Fitting an antibody to a bacterial dihydroorotate dehydrogenase

A phenylalanine sits on a helix near the end of the target chain, with loops from both halves of an antibody gathered around its ring. The target is a bacterial dihydroorotate dehydrogenase, possibly just one domain of it, and the binder is an antibody Fv. All structures and outcomes here are computed predictions, not measurements.

Target sequence: MSVLIVGGDKLGKIPERLSKCGFSCIKHVSGRKCQNCRVDQRTDMVLVLTDYVGHNLCEVVKSKAKEKEIPVLFSRRSWSNIYKKLNFCGFLN

Starting antibody: VH: QVQLQESGPGLVKPSETLSLTCTVSGSSISGSLWHWVRQPPGKGLEGLGVINPNGRTHYNSALMSRVTISKDNSKSQVSLKMSSLTAADTAVYYCARDFVFSAADVWGQGTTVTVSS VL: DIQMTQSPSSLSASLGDRVTISCSASQGIDYDLNWYQQKPDGTVKLLIYYANFLESGVPSRFSGSGSGTDYTLTISSLQPEDIATYYCQQIQQEVYTFGGGTKLEIK

The two are predicted to dock like this:
């Protein structure tokens, strides 16, 4: 599976933990570089980390993901919250 | 475009079991979350429960012993069963789609259920 | 369970007025809050998701704000078609919990 992470400045262990959950392709756009964000058509999910993300970046990301029917999940930069949402949505089997 | 249509009986007797079906057109149902929500006359919206893509369900804690939600991916149908009906279960019943645990972005038009002797 | 308290329960305003509706959660919900419009015929649609993002096709006079436990829906200039009941809803938990609703009428 492929995930685009948006925001969250420094991700810590989040990419490693996502990889262990089956996200073999992980891309990251920081919340400070909002204008050039692109959502690849092969992206399975966009994860928006709301702690450090600009409003304009979120709008661009949501709009582009919606065009391609790519789900957008919003979460705090907290692995327990990310994991809970992934588990409930069925990404974790 | 995705459309949801609830169907079922309009009138049901107390103590009986309600069975409602939400028929989904314009999309597969397997990858989304499906909610049932009701609204008693003159009152607000009340979430009844949800079924996720893996078939796991979560129910309103006040109702969980009486509510069952299921789905049939091949028929594009989501079902609600509610046992031991009383007059308090009189409401408009909605099904709604949540694409990925974000918001109910598509709603059915609702079906009215009256529980009366 | 997270309780949602919505105020006011009903509101009467003139065309062109700025309208503000409040929603309060019993604990912090980290922007996991949506706003819905229910028309008098019972039709429900999503207006705002994740506290302040406008759903596609929703007029720009609608906006959302807030953080923590306290959230607000604003209509910047009330139009006749805005006669409806408005609901906030938390999505921190798997089962939806809605506010009690705000019935909006035009004077």
């Amino acid at each position: 599976m492929s995930v685009l992470i948006v925001g969250g400045d420094k991700l810590g262990k989040i990419p490693e933990r996502l990889s262990k959950c089956g996200f073999s392709c992980i891309k990251h756009v920081s919340g400070r570089k909002c204008q050039n964000c692109r959502v690849d058509q092969r992206t399975d999910m966009v994860l928006v980390l709301t702690d450090y993300v600009g409003h304009n970046l979120c709008e661009v990301v949501k709009s582009k993901a919606k065009e391609k029917e790519i789900p957008v999940l919003f979460s705090r930069r907290s692995w327990s919250n990310i994991y809970k949402k992934l588990n409930f949505c069925g990404f974790l089997n | 475009q995705v459309q949801l249509q609830e169907s079922g009986p309009g009138l049901v007797k107390p103590s009986e079991t309600l069975s409602l079906t939400c028929t989904v057109s314009g999309s597969s149902i397997s990858g989304s979350l499906w909610h049932w929500v009701r609204q008693p006359p003159g009152k607000g919206l009340e979430g009844l429960g949800v079924i996720n893509p893996n078939g796991r369900t979560h129910y309103n804690s006040a109702l969980m012993s009486r509510v069952t939600i299921s789905k049939d991916n091949s028929k594009s149908q989501v079902s609600l069963k509610m046992s031991s009906l009383t007059a308090a279960d009189t409401a408009v019943y909605y099904c709604a789609r949540d694409f990925v645990f974000s918001a109910a972005d598509v709603w059915g038009q609702g079906t009215t259920v009256t529980v009366s002797s | 369970d997270i309780q949602m308290t919505q105020s006011p329960s009903s509101l009467s305003a003139s065309l062109g007025d700025r309208v503000t509706i409040s929603c309060s959660a019993s604990q912090g919900i980290d922007y996991d809050l949506n706003w819905y419009q229910q028309k008098p015929d019972g039709t429900v649609k999503l207006l705002i998701y994740y506290a302040n993002f406008l759903e596609s096709g929703v007029p720009s006079r609608f906006s959302g704000s807030g953080s923590g436990t306290d959230y607000t829906l604003t209509i910047s200039s009330l139009q006749p078609e805005d006669i409806a009941t408005y609901y906030c809803q938390q999505i921190q938990q798997e089962v939806y919990t809605f506010g009690g609703g705000t019935k909006l009428e035009i004077k």

HC and LC mark the antibody's heavy and light chains, each numbered sequentially. Every candidate is built on, and compared with, the best design so far, called the working design.

The first candidate changes HC Arg56 to Leu, and the predicted effect on binding is neutral. This CDR-H2 arginine only grazes target Asn87, and leucine finds no lasting partner, so the charge seems dispensable.

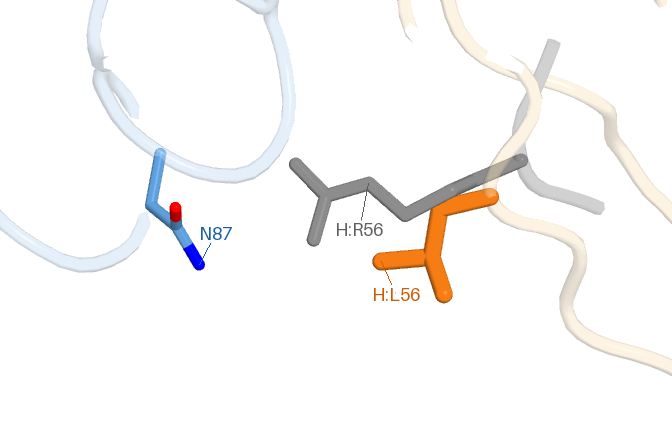
HC Arg56 to Leu beside target Asn87, with the old side chain gray, the new one orange and the target blue. Dashes in these pictures mark polar contacts in a single prediction; a bond that most other predictions lack is treated as absent in the text.

The sequence with HC Leu33 to Met and LC Tyr49 to Gly is predicted to bind about as tightly as before. In CDR-H1, methionine trades target Phe88 for Cys89. Glycine gives up the framework tyrosine's packing against target Lys62 and Phe74, and the contacts do not explain why that loss is tolerated.

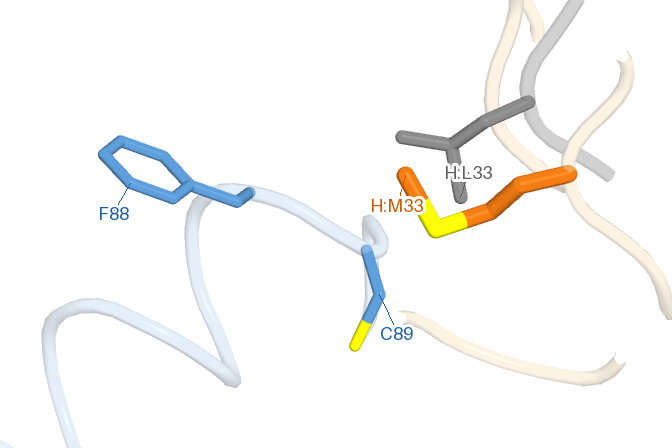
HC Leu33 to Met, with target Phe88 and Cys89.

With LC Asp32 to Ser and LC Ser56 to Phe, the candidate is modelled to be as good a binder as the working design. Serine loses the salt bridge to target Lys85, while neither residue at LC 56 engages the target. Salt bridges often contribute little when water can satisfy both charges, which may apply here.

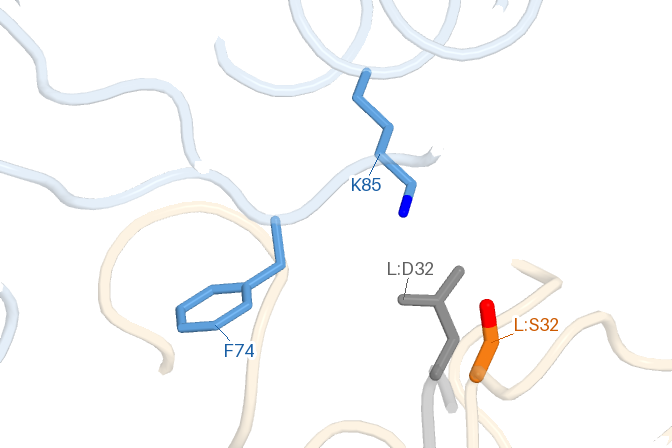
LC Asp32 to Ser, with target Phe74 and Lys85.

In predicted binding, HC His58 to Tyr with LC Glu94 to Asp is an improvement, and both enter the working design. These CDR-H2 and CDR-L3 positions lie against target Phe88 before and after, and HC Phe101 now also reaches target Leu73. A larger ring and a shorter acid may seat the loops better around the helix, though neither can be credited alone.

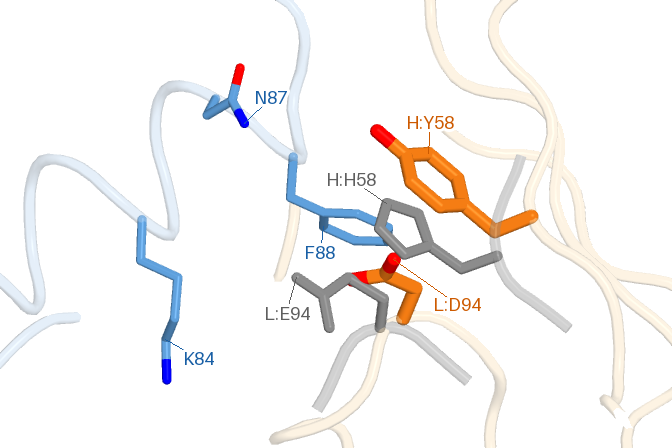
HC His58 to Tyr and LC Glu94 to Asp, with target Lys84, Asn87 and Phe88.

Following HC Tyr58 to Phe and LC Phe53 to Tyr, computed binding is essentially unaltered, and neither is kept. HC 58 still meets target Phe88 without its hydroxyl. In CDR-L2, the new tyrosine holds on to target Phe74 but lets go of His55 and Cys58.

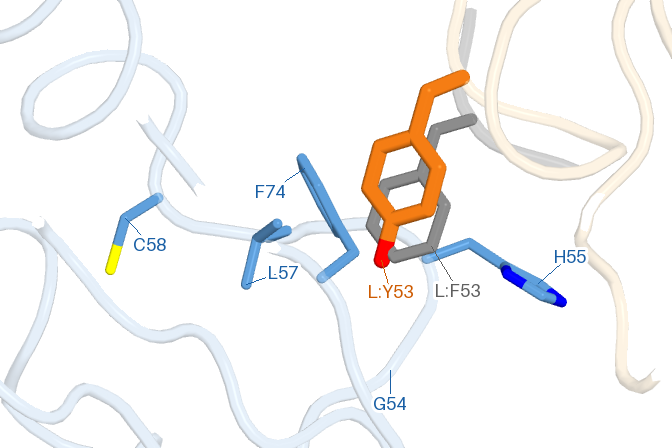
LC Phe53 to Tyr, with target His55, Cys58 and Phe74.

For HC Asn52 to Leu, the binding prediction is unfavorable. The CDR-H2 asparagine hydrogen-bonds to the backbone of target Phe88. Leucine is similar in size but its side chain cannot make that bond, and it rests against target Cys89 instead. Nearby, HC Val50 and Asn54 lose their packing with target Phe88 and Gly90, respectively, suggesting that the amide helps position the whole loop.

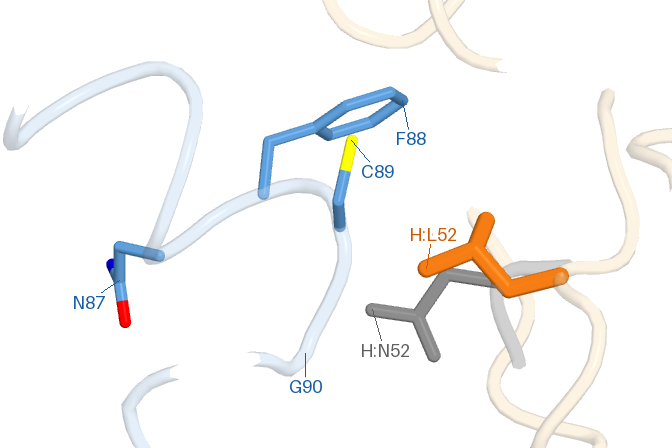
HC Asn52 to Leu, with target Asn87, Phe88, Cys89 and Gly90.

The sequence carrying LC Gln92 to Tyr is expected to bind with much the same strength. Either CDR-L3 residue only brushes target Lys84, and a new contact between LC Tyr96 and target Phe88 brings no clear benefit. Glutamine stays.

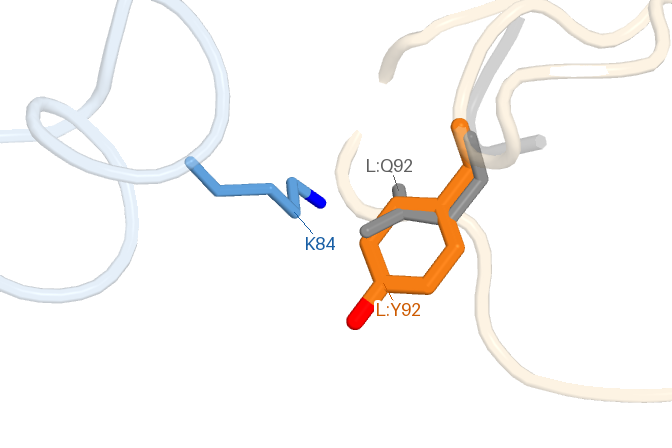
LC Gln92 to Tyr beside target Lys84.

The variant with HC Phe101 to Leu and LC Asn52 to Ser is predicted to match the working design, which stays as it is. Leucine covers the same target patch as the CDR-H3 ring: Leu73, Lys85, Phe88 and Cys89. An aromatic side chain therefore seems optional here. Serine, meanwhile, drops a hydrogen bond to target His55.

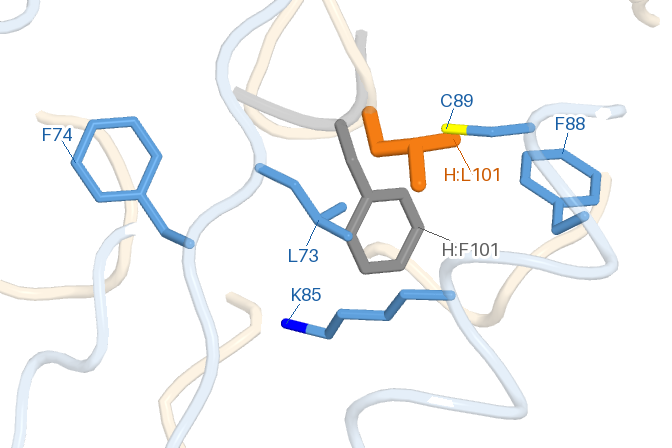
HC Phe101 to Leu, with target Leu73, Lys85, Phe88 and Cys89.

HC Ser32 to Phe with LC Phe53 to Tyr is a step forward in modelled binding, and both are kept. The CDR-H1 serine has no stable contact, whereas phenylalanine reaches target Glu69. The tyrosine retains target His55, Cys58 and Phe74 and adds Thr50 and Glu59, while the backbone of LC Leu54 bonds to that same Glu59. This tyrosine brought no gain in its earlier pairing, so the benefit may come from HC Phe32 or from the combination.

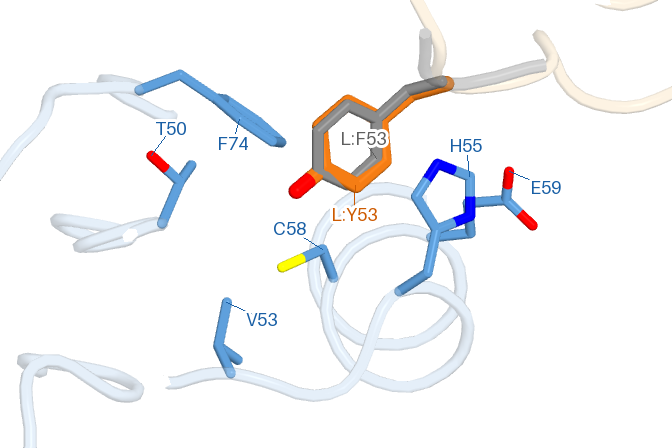
LC Phe53 to Tyr, with target Thr50, His55, Cys58, Glu59 and Phe74.

After HC Gly26 to Tyr, predicted binding is about the same, so glycine remains. Even a large ring only skims target Glu69 from this end of CDR-H1. A hydrogen bond appears elsewhere, between LC Asp30 and target Asn81, without shifting the result.

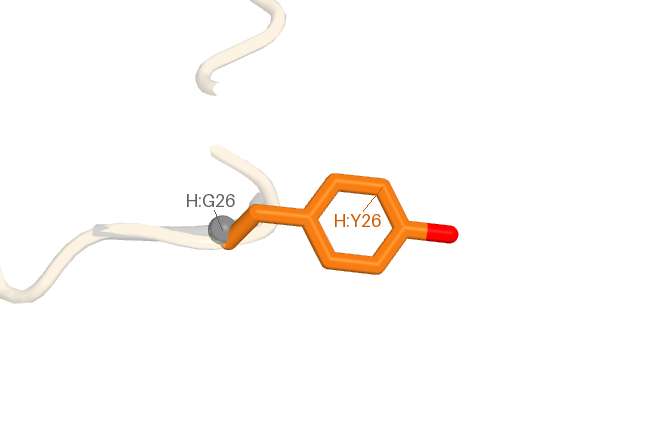
HC Gly26 to Tyr, with no target residue near enough to draw.

Pairing HC Phe101 to Trp with LC Tyr50 to His gets an unfavorable binding prediction. Both keep their partners, the histidine lying against target Thr50 and Phe74, but LC Tyr53 and Leu54 lose hold of target Glu59. Tryptophan may be too bulky for a patch that accepts phenylalanine or leucine, or the smaller, more polar histidine may pack less well.

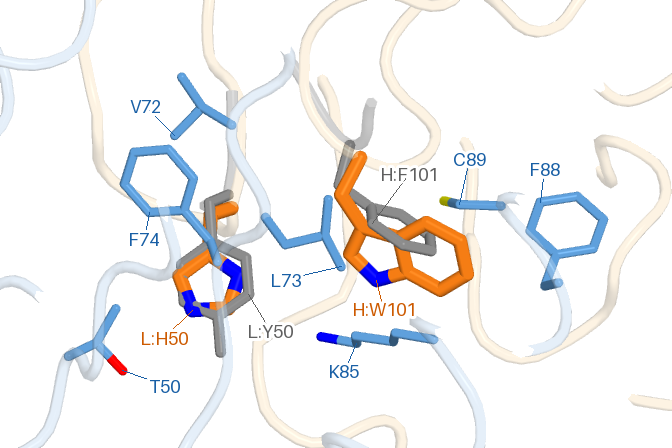
HC Phe101 to Trp and LC Tyr50 to His, with target Thr50, Leu73, Phe74 and Phe88.

The sequence containing HC Pro53 to Ile and HC Ser102 to Pro is predicted to bind more tightly and becomes the working design. HC Pro53 simply leans on target Cys89, while isoleucine makes a backbone-to-backbone hydrogen bond with it and packs against target Gly90 and Phe91. Replacing proline frees a backbone NH and relaxes the loop, which plausibly permits that bond. HC 102 has no persistent contact in either form, but proline there could help by stiffening CDR-H3. The gain comes despite CDR-L2 slipping off target Glu59.

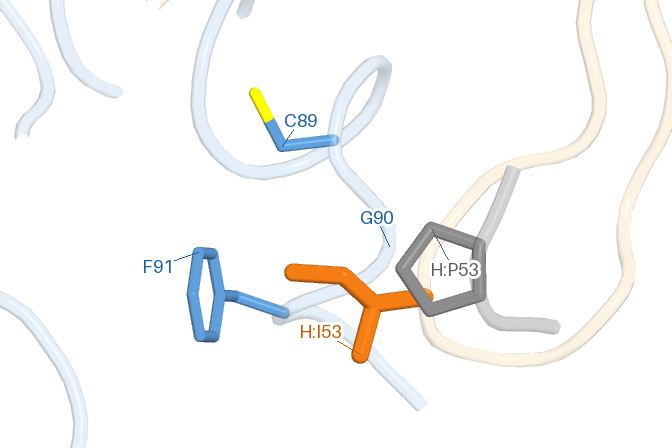
HC Pro53 to Ile, with target Cys89, Gly90 and Phe91.

The HC Gly31 to Lys variant is modelled as a better binder than the working design and replaces it. Glycine lies at the fringe of target Pro71, and lysine only grazes that residue and Glu69, so the effect looks indirect. Target Glu69 gains a hydrogen bond from HC Ser27 and a salt bridge from HC Arg97, while HC Leu33, Val50 and Tyr58 leave target Phe88. A less flexible loop with a positive charge may favor settling toward the acid.

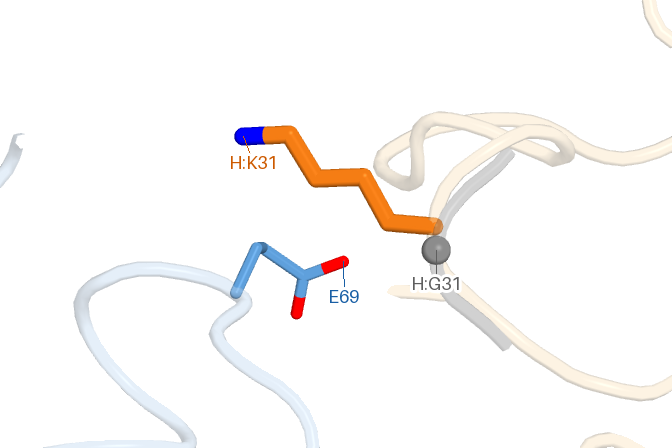
HC Gly31 to Lys beside target Glu69.

LC Tyr50 to Phe with LC Leu54 to Val is neither a gain nor a loss in computed binding, and is set aside. Phenylalanine keeps target Thr50 and Phe74 and adds Ser75, so the hydroxyl appears unnecessary. Valine loses the backbone bond to target Glu59 that leucine had regained. Target Glu69 exchanges HC Ser27 and Arg97 for the backbone of HC Ser28.

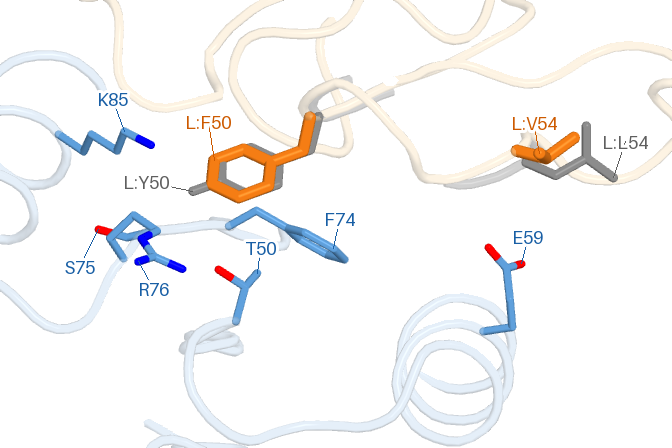
LC Tyr50 to Phe and LC Leu54 to Val, with target Thr50, Glu59, Phe74 and Ser75.

Following HC Phe32 to Lys and HC Val100 to Lys, predicted binding is reduced. HC Lys32 forms a salt bridge with target Glu69, but the ring's packing on Glu69 and Pro71 goes, as does the bridge from HC Arg97. In CDR-H3, valine fits against target Lys62, Val72 and Phe74, whereas lysine hardly engages the latter two. A charge probably suits these nonpolar strand residues poorly, although either change could be responsible.

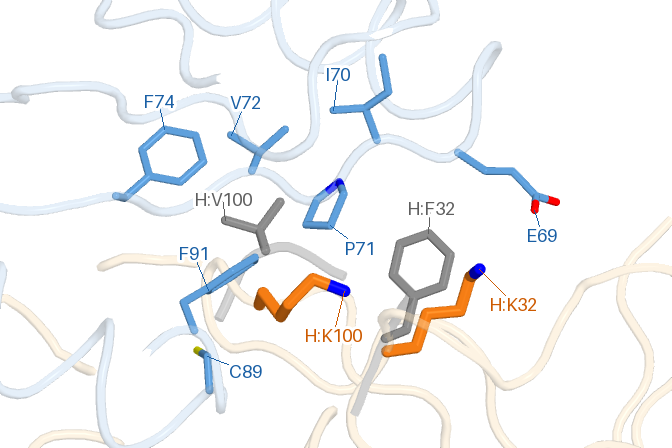
HC Phe32 to Lys and HC Val100 to Lys, with target Glu69, Pro71, Val72 and Phe74.

For HC Lys31 to Tyr with LC Tyr50 to Leu, the computed effect on binding is unfavorable. HC Tyr31 only skims target Pro71, the HC Arg97 bridge to target Glu69 disappears, and HC Phe32 comes off target Pro71. Leucine keeps target Phe74 but misses Thr50. The cost may lie in the lost charge, the lost ring at LC 50, or both.

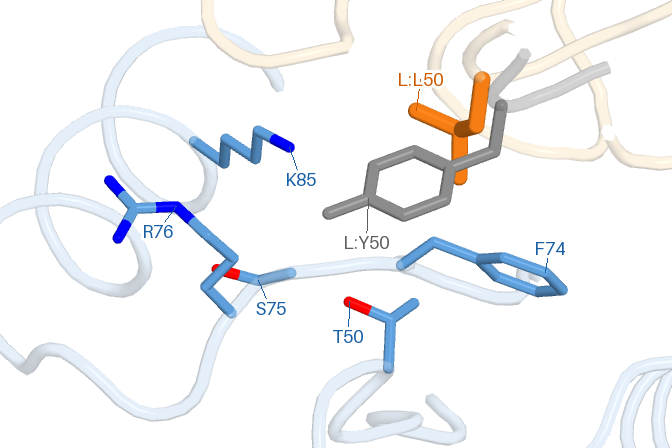
LC Tyr50 to Leu, with target Thr50 and Phe74.

The sequence with LC Asn52 to Ser alone is expected to bind with unchanged tightness, and is not adopted. Serine preserves the backbone hydrogen bond to target His55 and swaps asparagine's packing for a further hydrogen bond. Either small polar residue seems to serve.

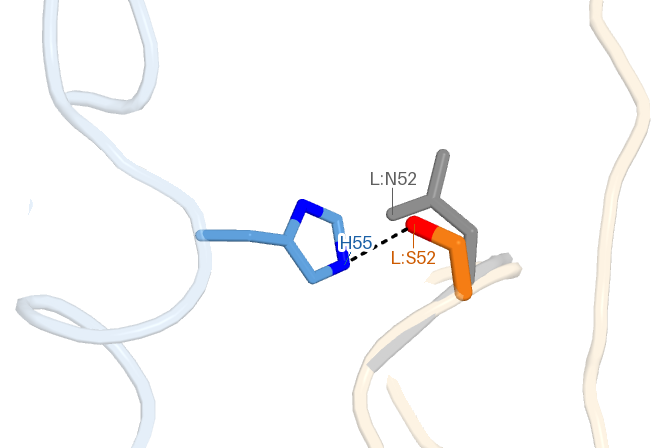
LC Asn52 to Ser beside target His55.

The best design overall is the one completed by HC Gly31 to Lys. It also carries HC Ser32 to Phe, Pro53 to Ile, His58 to Tyr and Ser102 to Pro, along with LC Phe53 to Tyr and Glu94 to Asp. It is predicted to bind far better than the starting antibody, with a confidently modelled interface.

Final antibody: VH: QVQLQESGPGLVKPSETLSLTCTVSGSSISKFLWHWVRQPPGKGLEGLGVININGRTYYNSALMSRVTISKDNSKSQVSLKMSSLTAADTAVYYCARDFVFPAADVWGQGTTVTVSS VL: DIQMTQSPSSLSASLGDRVTISCSASQGIDYDLNWYQQKPDGTVKLLIYYANYLESGVPSRFSGSGSGTDYTLTISSLQPEDIATYYCQQIQQDVYTFGGGTKLEIK

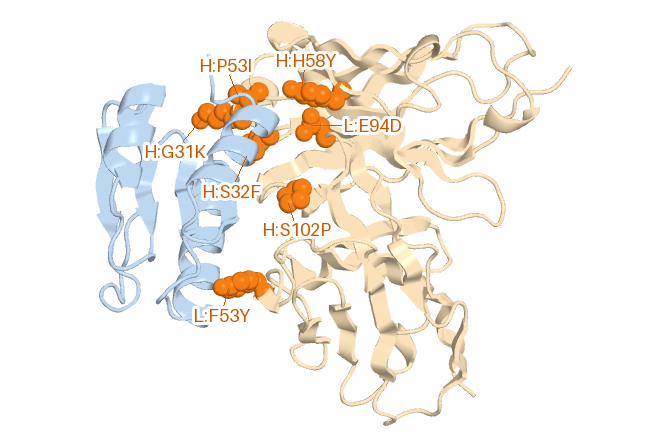
The final complex, with the target pale blue, the antibody pale orange and the side chains that differ from the start as orange spheres.

The predictions favor a nonpolar CDR-H3 laid along the target's strand. HC Phe99 and Phe101 both form backbone hydrogen bonds with target Val72, HC Val100 packs against target Phe74, and HC 101, as phenylalanine or leucine, spans target Leu73 and Phe88. Beside it, CDR-H2 grips the target's backbone at Phe88 and Cys89 through the amide of HC Asn52 and the backbone of HC Ile53, which arrived together with HC Pro102.

Around target Glu69, the favored arrangement is lysine at HC 31 and a ring at HC 32, with HC Ser27 and Arg97 as polar partners. Tyrosine or phenylalanine at LC 50 and tyrosine at LC 53 cover target Phe74 and its surroundings, and LC Asp94 flanks target Phe88. Acids at HC 105 and LC 30, 32 and 55 meet the target's lysines and Arg76, though the bridge from LC 32 appears expendable.

The clearest thing to avoid, by these predictions, is trading the hydrogen bond of HC Asn52 for leucine's nonpolar bulk. Three pairs also fare worse, with the blame unresolved: lysines at HC 32 and 100, HC Trp101 with LC His50, and HC Tyr31 with LC Leu50. Adding large rings at the margins, at HC 26, LC 56 or LC 92, brings no predicted gain.